# Shaping a nanobody against a Bacillus glutaredoxin domain

The starting design is a 123-residue nanobody that sits against helices and loops of a glutaredoxin domain-containing protein from Bacillus.

Target: MKKIITVYGSDNCQFCIMLKIWLEKNGIKYAMKDVNQNDVKIEFQTYNAQGIPLIIIKDLETRTEQKIVGFNEERLKNAIIK

Starting nanobody: QVQLQESGGGLVQPGGSLRLSCAASGFTFSDSMMNWVRQAPGEGREWVSSISSSGKYTYYADSVKGRFTIARDNVKNTLYLLMDSLKSDDTAVYYCARIDENYYSSSGAYDSWGQGTQVTVSS

Structure prediction before any mutation:
Amino acid sequence: MKKIITVYGSDNCQFCIMLKIWLEKNGIKYAMKDVNQNDVKIEFQTYNAQGIPLIIIKDLETRTEQKIVGFNEERLKNAIIK
Amino acid sequence: QVQLQESGGGLVQPGGSLRLSCAASGFTFSDSMMNWVRQAPGEGREWVSSISSSGKYTYYADSVKGRFTIARDNVKNTLYLLMDSLKSDDTAVYYCARIDENYYSSSGAYDSWGQGTQVTVSS
């Protein structure tokens, strides 16, 4: 049915801000997790990502998960919209 | 060799307007996201605005939203920042900057900068 989109980021991160703007302009629902919160920071570290934003896209119908590090409009469009 | 050259800064009164330009060479400008960043005296770098390679998407920091407009001309390889309703808090050196095309995250950094252009807003 749906994709579940989780964003690990920070309010002071340029690319996190840009990502939120892009998601909202495209009508995409997402959950924001603030890596400055202690429990979120621990959770974020398990992905071993190179930085923020980290976008986790879970497709509930196919039972697949895609990880995107950073804000890349083309990759996000292909992963979420197409 | 990547070259970025900012121009158009100056001294303006509060409420005034300026248009900054950035001439780009040494890379395929139309394939790059471009950015404006500013630095006030004694402060760190502050992101101002970004524009996608095609110009389809524009992004603004909250501090400038509604007052500044970013634009690009991919034929002339030029980035612009139209600044309206200028305030004293906008006083800074303004840089245009390119980000590594494969890497848009907190660990990725601007890989090319211009020399900057001074904007001074004072009565």

All structures and binding effects here are computed, not measured. Numbering runs sequentially along each chain, without an antibody scheme.

From CDR2, Y59 rests against target M18, I21 and F71 and hydrogen-bonds to E73, while binder Y57 leans on target W22 and E73. Framework W47 covers target Q14, I17 and M18. From CDR3, I99 meets target F15, S106 hydrogen-bonds to target I52, and Y110 to target Q14.

## Y59F and Y103H

Are Y59F and Y103H expected to increase affinity? No, a decrease is expected, so the start remains the reference, our best design so far.

Phenylalanine lacks the hydroxyl that Y59 offers target E73, a possible cost. But this candidate has no reliable pose, and Y103, though without a steady contact, changes too.

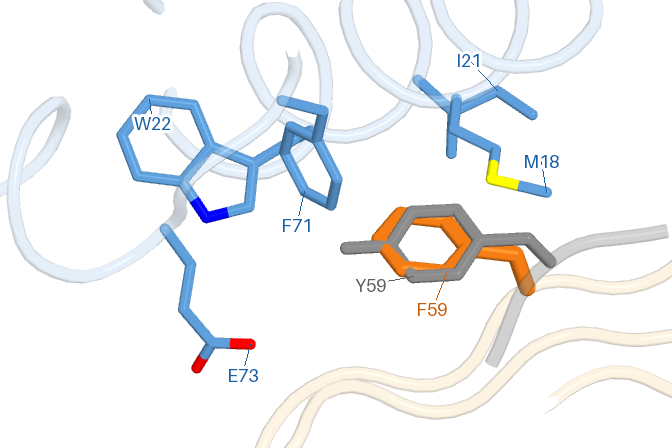
Y59F near target M18, I21, F71 and E73, with the old side chain gray, the new one orange and target residues blue. Dashes in these pictures mark polar contacts in a single prediction; the text goes by what most predictions agree on, which may be fewer bonds.

## K56D and N102D

Do K56D and N102D tend to improve or spoil predicted binding? They improve it, and both carry forward.

Neither position holds a steady contact before or after, so contacts offer no explanation. Added negative charge may suit a site bearing target K25 and R75.

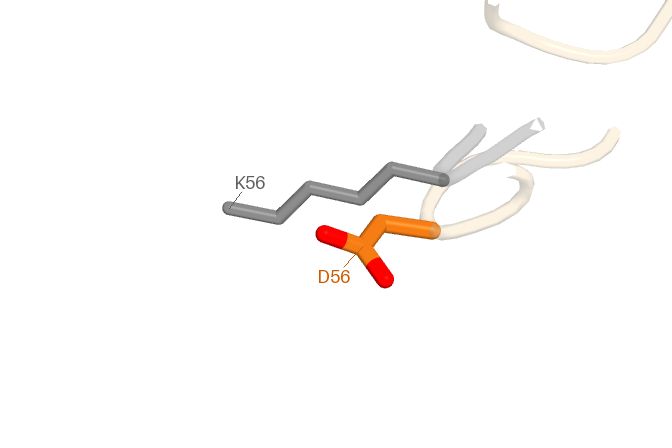
K56D, with no target residue near enough to draw.

## Y59D

Does the Y59D candidate lose predicted affinity? Yes, a great deal.

No dependable pose emerges. Short, charged aspartate probably cannot cover target M18, I21 and F71 as the ring does, and it may repel target E73.

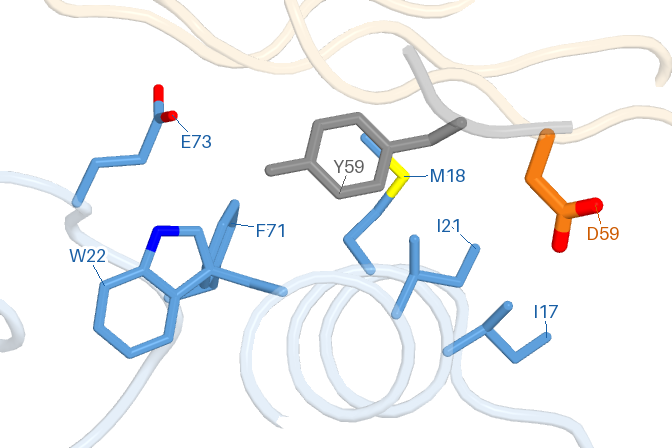
Y59D beside target M18, I21, F71 and E73.

## S50K and Y59G

With S50K and Y59G, is modelled binding stronger or weaker than the reference's? Far weaker.

The candidate cannot be placed with confidence. Glycine removes the Y59 ring, while lysine puts a long, charged chain where serine fits against target M18. Either could be responsible.

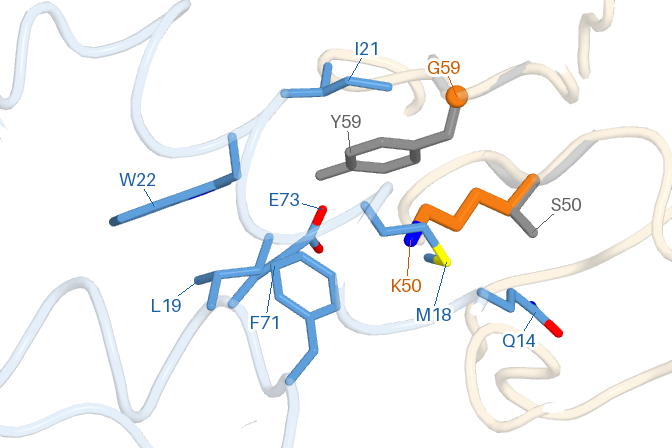
Y59G and S50K laid onto the earlier pose, near target Q14, M18, F71 and E73.

## S105E

Should we expect S105E to raise affinity? No, little change is expected, and the reference stays.

Serine lies against target G51, whereas glutamate only grazes target F15 and I52. Binder Y104 also loses its backbone hydrogen bond with target F71, at no evident net cost.

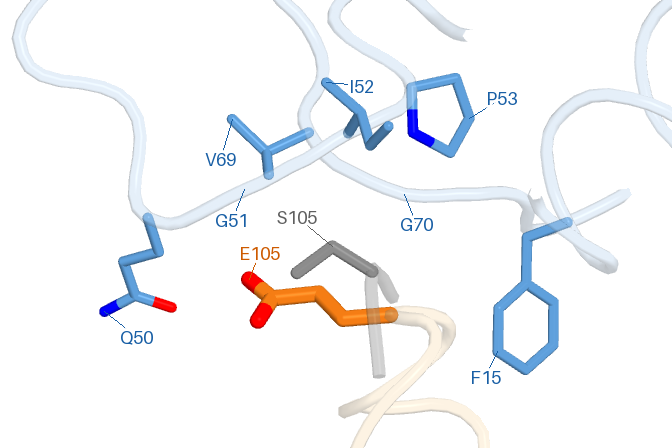
S105E near target F15, G51 and I52.

## S50I

Does S50I help or harm predicted binding? It harms it severely.

Serine sits against target M18, and isoleucine yields no trustworthy pose. A hydrophobic neighbour for methionine sounds attractive, but this result, like the lysine candidate, suggests limited room.

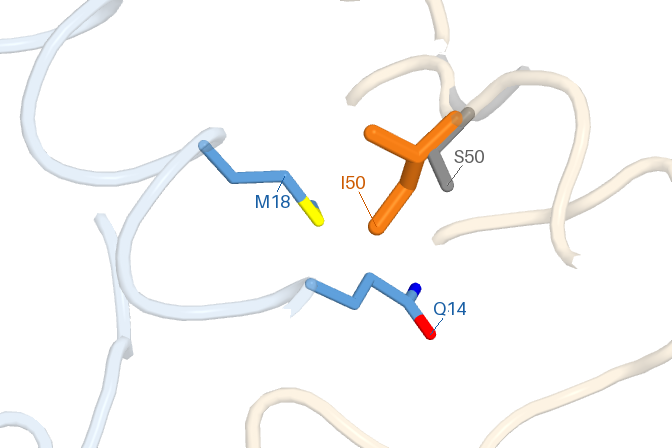
S50I laid onto the earlier pose, beside target Q14 and M18.

## S52G and S105E

Do S52G and S105E cost affinity? No, a gain is predicted, and this becomes the reference.

Position 52 still only brushes target E73. Residue 105 leaves target G51 for C13 and I52, pairing backbones with the latter. Binder M33 now meets target E73, Y57 reaches target N26, and D56 replaces T58 in bonding to target K25, while Y104 loses its bond to target F71. Since S105E alone is neutral, glycine may help the interface resettle, by itself or with the glutamate.

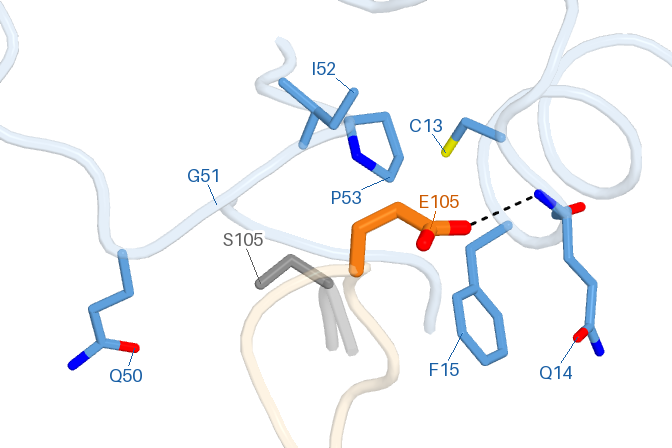
S105E among target C13, Q14, G51 and I52.

## N35S, I99L, E101D and Y103G

Do N35S, I99L, E101D and Y103G make a stronger or weaker binder? Stronger, by prediction, and all are kept.

S35 lightly touches target Q14, and L99 settles against target F15, which isoleucine only skims. D101 makes backbone hydrogen bonds to target N72 and R75, where glutamate hardly reaches N72. G103 gives up ring packing on target F15 and F71 but keeps the backbone bond to F71. Binder D102 trades earlier contacts for a backbone bond to target R75. CDR3 seems to fit better, though no single change can claim the credit.

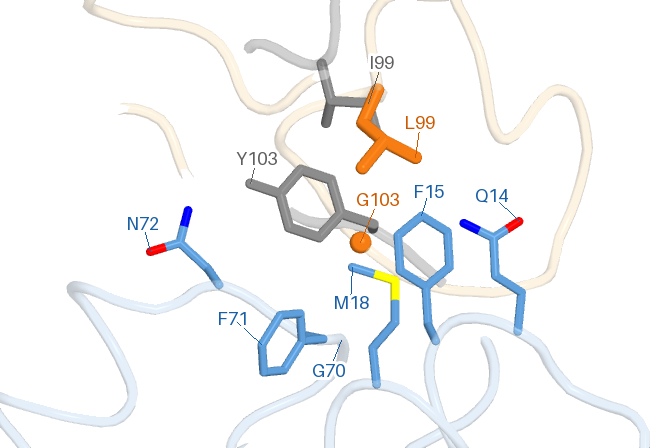
Y103G and I99L near target F15, M18, F71 and N72.

## G103Y and E105S

Is reverting through G103Y and E105S expected to increase affinity? No, it stays about level, and the reference holds.

Tyrosine exchanges the backbone bond with target F71 for packing on R75. Serine gives up target C13, Q14 and I52 for G51. The contacts do not explain why these trades balance.

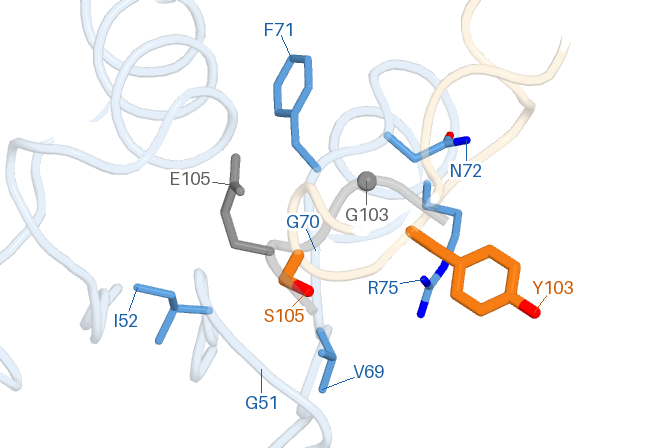
E105S and G103Y near target G51, I52, F71 and R75.

## Y110T

Does Y110T tend to improve or spoil binding? The prediction is that it spoils it badly.

Tyrosine hydrogen-bonds to target Q14. Threonine also carries a hydroxyl but makes no lasting contact, presumably for lack of reach. Binder A109 also comes away from target F15.

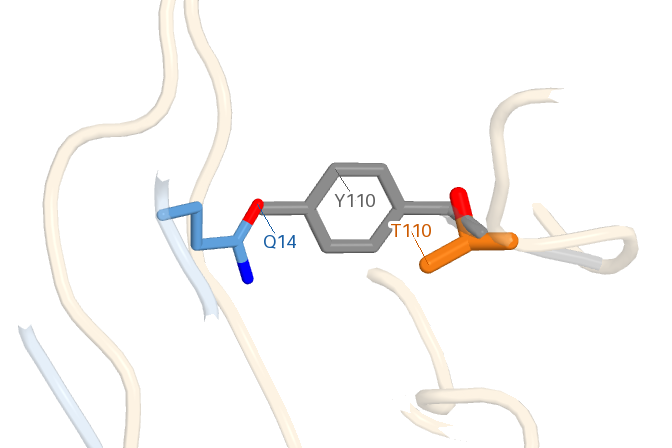
Y110T beside target Q14.

## Y59W

Does the Y59W candidate lose affinity? Yes, the computed loss is large.

Tryptophan still covers target M18, I21 and F71, and even bonds to the M18 backbone, but loses target W22 and the E73 hydrogen bond. Binder W47 and Y57 lose packing on target M18 and N26, respectively, suggesting that the larger ring disturbs the surrounding fit.

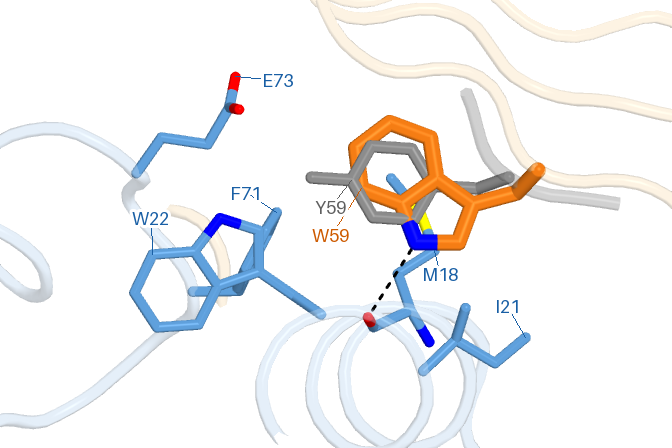
Y59W among target M18, I21, W22, F71 and E73.

## G52R and Y57K

Is the candidate with G52R and Y57K stronger or weaker than the reference? It is modelled as far weaker.

Its pose is uncertain. Lysine removes a ring that spans target W22, K25, N26 and E73 and hydrogen-bonds to N26. Arginine may also crowd the space that glycine leaves near target E73.

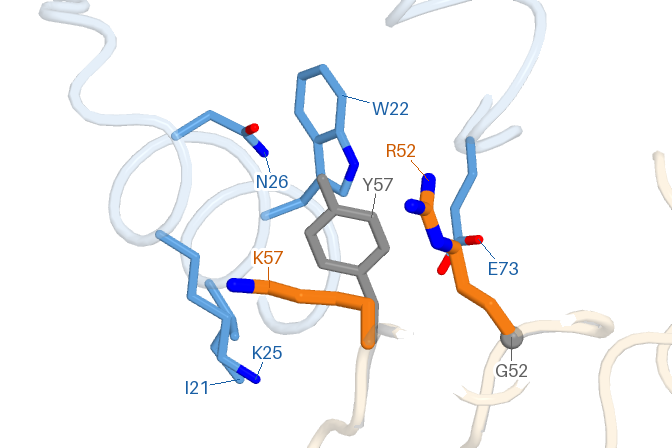
Y57K and G52R laid onto the earlier pose, near target W22, K25, N26 and E73.

## Y59V and G103S

Would you expect Y59V and G103S to raise affinity? A steep fall is predicted.

There is no reliable pose to inspect. Valine is hydrophobic, but probably too short to replace the ring, and cannot hydrogen-bond to target E73. Serine's effect on the backbone pairing with target F71 is unknown.

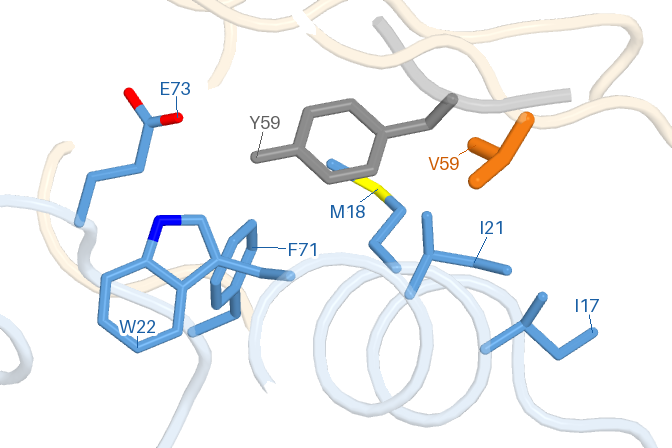
Y59V near target M18, I21, W22, F71 and E73.

## G103Y and Y104R

Do G103Y and Y104R improve or worsen computed binding? They worsen it.

Y104 lies across target Q50, G51 and V69, whereas arginine merely grazes target R75, a like charge. Position 103 swaps its bond to target F71 for packing on N72. Because G103Y is tolerated alongside E105S, suspicion leans toward Y104R.

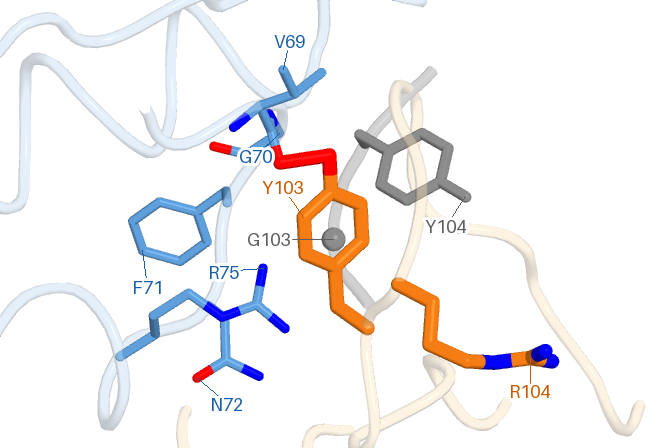
G103Y and Y104R near target V69, F71, N72 and R75, with the old binder laid onto the new pose.

## Y59A

Does Y59A give up affinity? Yes, predicted affinity drops sharply.

Alanine touches only target I17, abandoning M18, I21, W22, F71 and E73. New hydrogen bonds from binder S35 and W47 to target Q14 apparently cannot make up for the ring.

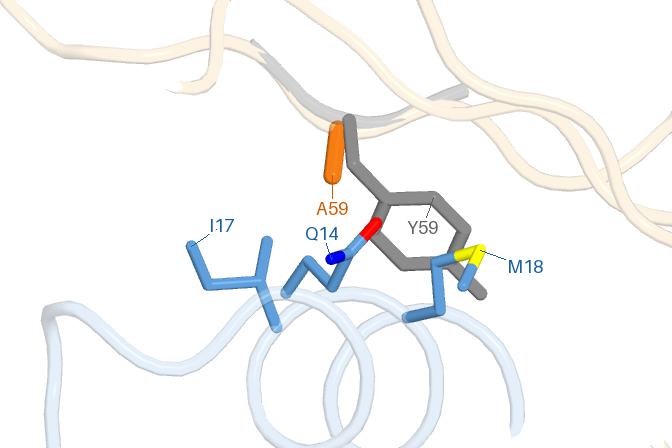
Y59A near target Q14, I17 and M18, with the old binder laid onto the new pose.

## D100G

Is the D100G candidate a stronger or weaker binder? It is predicted to be stronger, and becomes the reference.

Neither residue steadily touches the target, and binder E105 loses its backbone pairing with target I52, so the contacts leave the gain unexplained. Glycine may ease strain in CDR3.

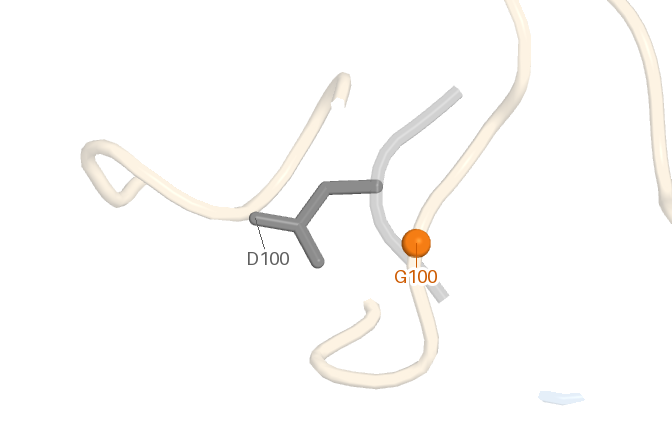
D100G, with no target residue close enough to show.

## G52S and L99T

Are G52S and L99T expected to increase affinity? No, a large decrease is expected.

Position 52 still skims target E73, and threonine still meets target F15, though a smaller, polar side chain may suit that ring less well. Binder M33 exchanges target F71 for M18, and binder Y57 loses target E73. The two changes cannot be separated.

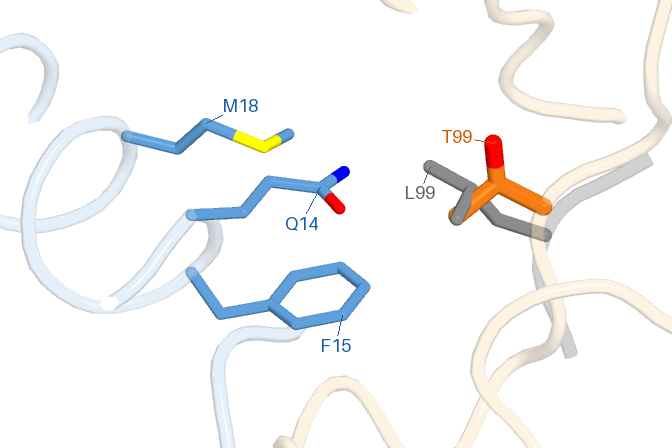
L99T beside target Q14, F15 and M18.

## M33Q and G103F

Do M33Q and G103F tend to help or spoil predicted binding? They spoil it greatly.

Methionine presses against target F71 and E73, which the more polar glutamine only brushes. Phenylalanine keeps the backbone bond and adds packing on target F15, F71 and N72, but binder D101 and D102 lose their bonds to target R75. Either change could underlie the loss.

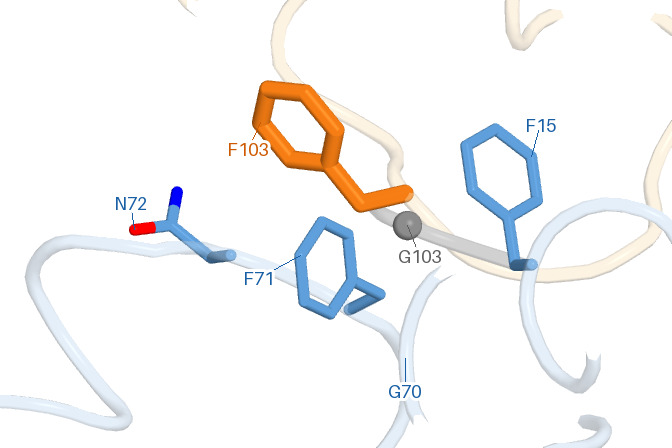
G103F among target F15, G70, F71 and N72.

## The resulting design

The best design overall is the D100G candidate, which also carries N35S, S52G, K56D, I99L, E101D, N102D, Y103G and S105E. It is predicted to bind far better than the start, with a confidently modelled interface.

Final sequence: QVQLQESGGGLVQPGGSLRLSCAASGFTFSDSMMSWVRQAPGEGREWVSSIGSSGDYTYYADSVKGRFTIARDNVKNTLYLLMDSLKSDDTAVYYCARLGDDGYESSGAYDSWGQGTQVTVSS

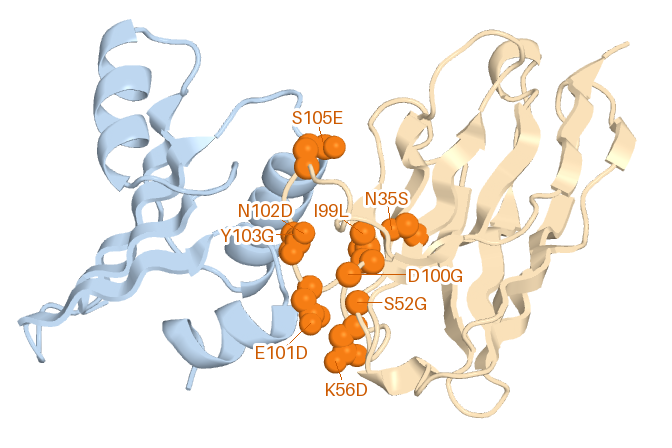
The final complex, with the target pale blue, the binder pale orange and side chains that differ from the start as orange spheres.

## What does this target want?

The predictions favor tyrosine at binder position 59, with its ring on target M18, I21 and F71 and its hydroxyl toward E73. They also favor tyrosine at 110 to reach target Q14, and a small serine at 50 beside target M18.

Combined changes lend more tentative support to methionine at 33, glycine at 52, tyrosines at 57 and 104, and leucine at 99 against target F15. The favored CDR3 has glycines at 100 and 103 and aspartates between them, and it holds target F71 and R75 through backbone hydrogen bonds.

The predictions argue against replacing Y59, enlarging S50 or shortening Y110. New positive charges also look unpromising, although each arrives with another change.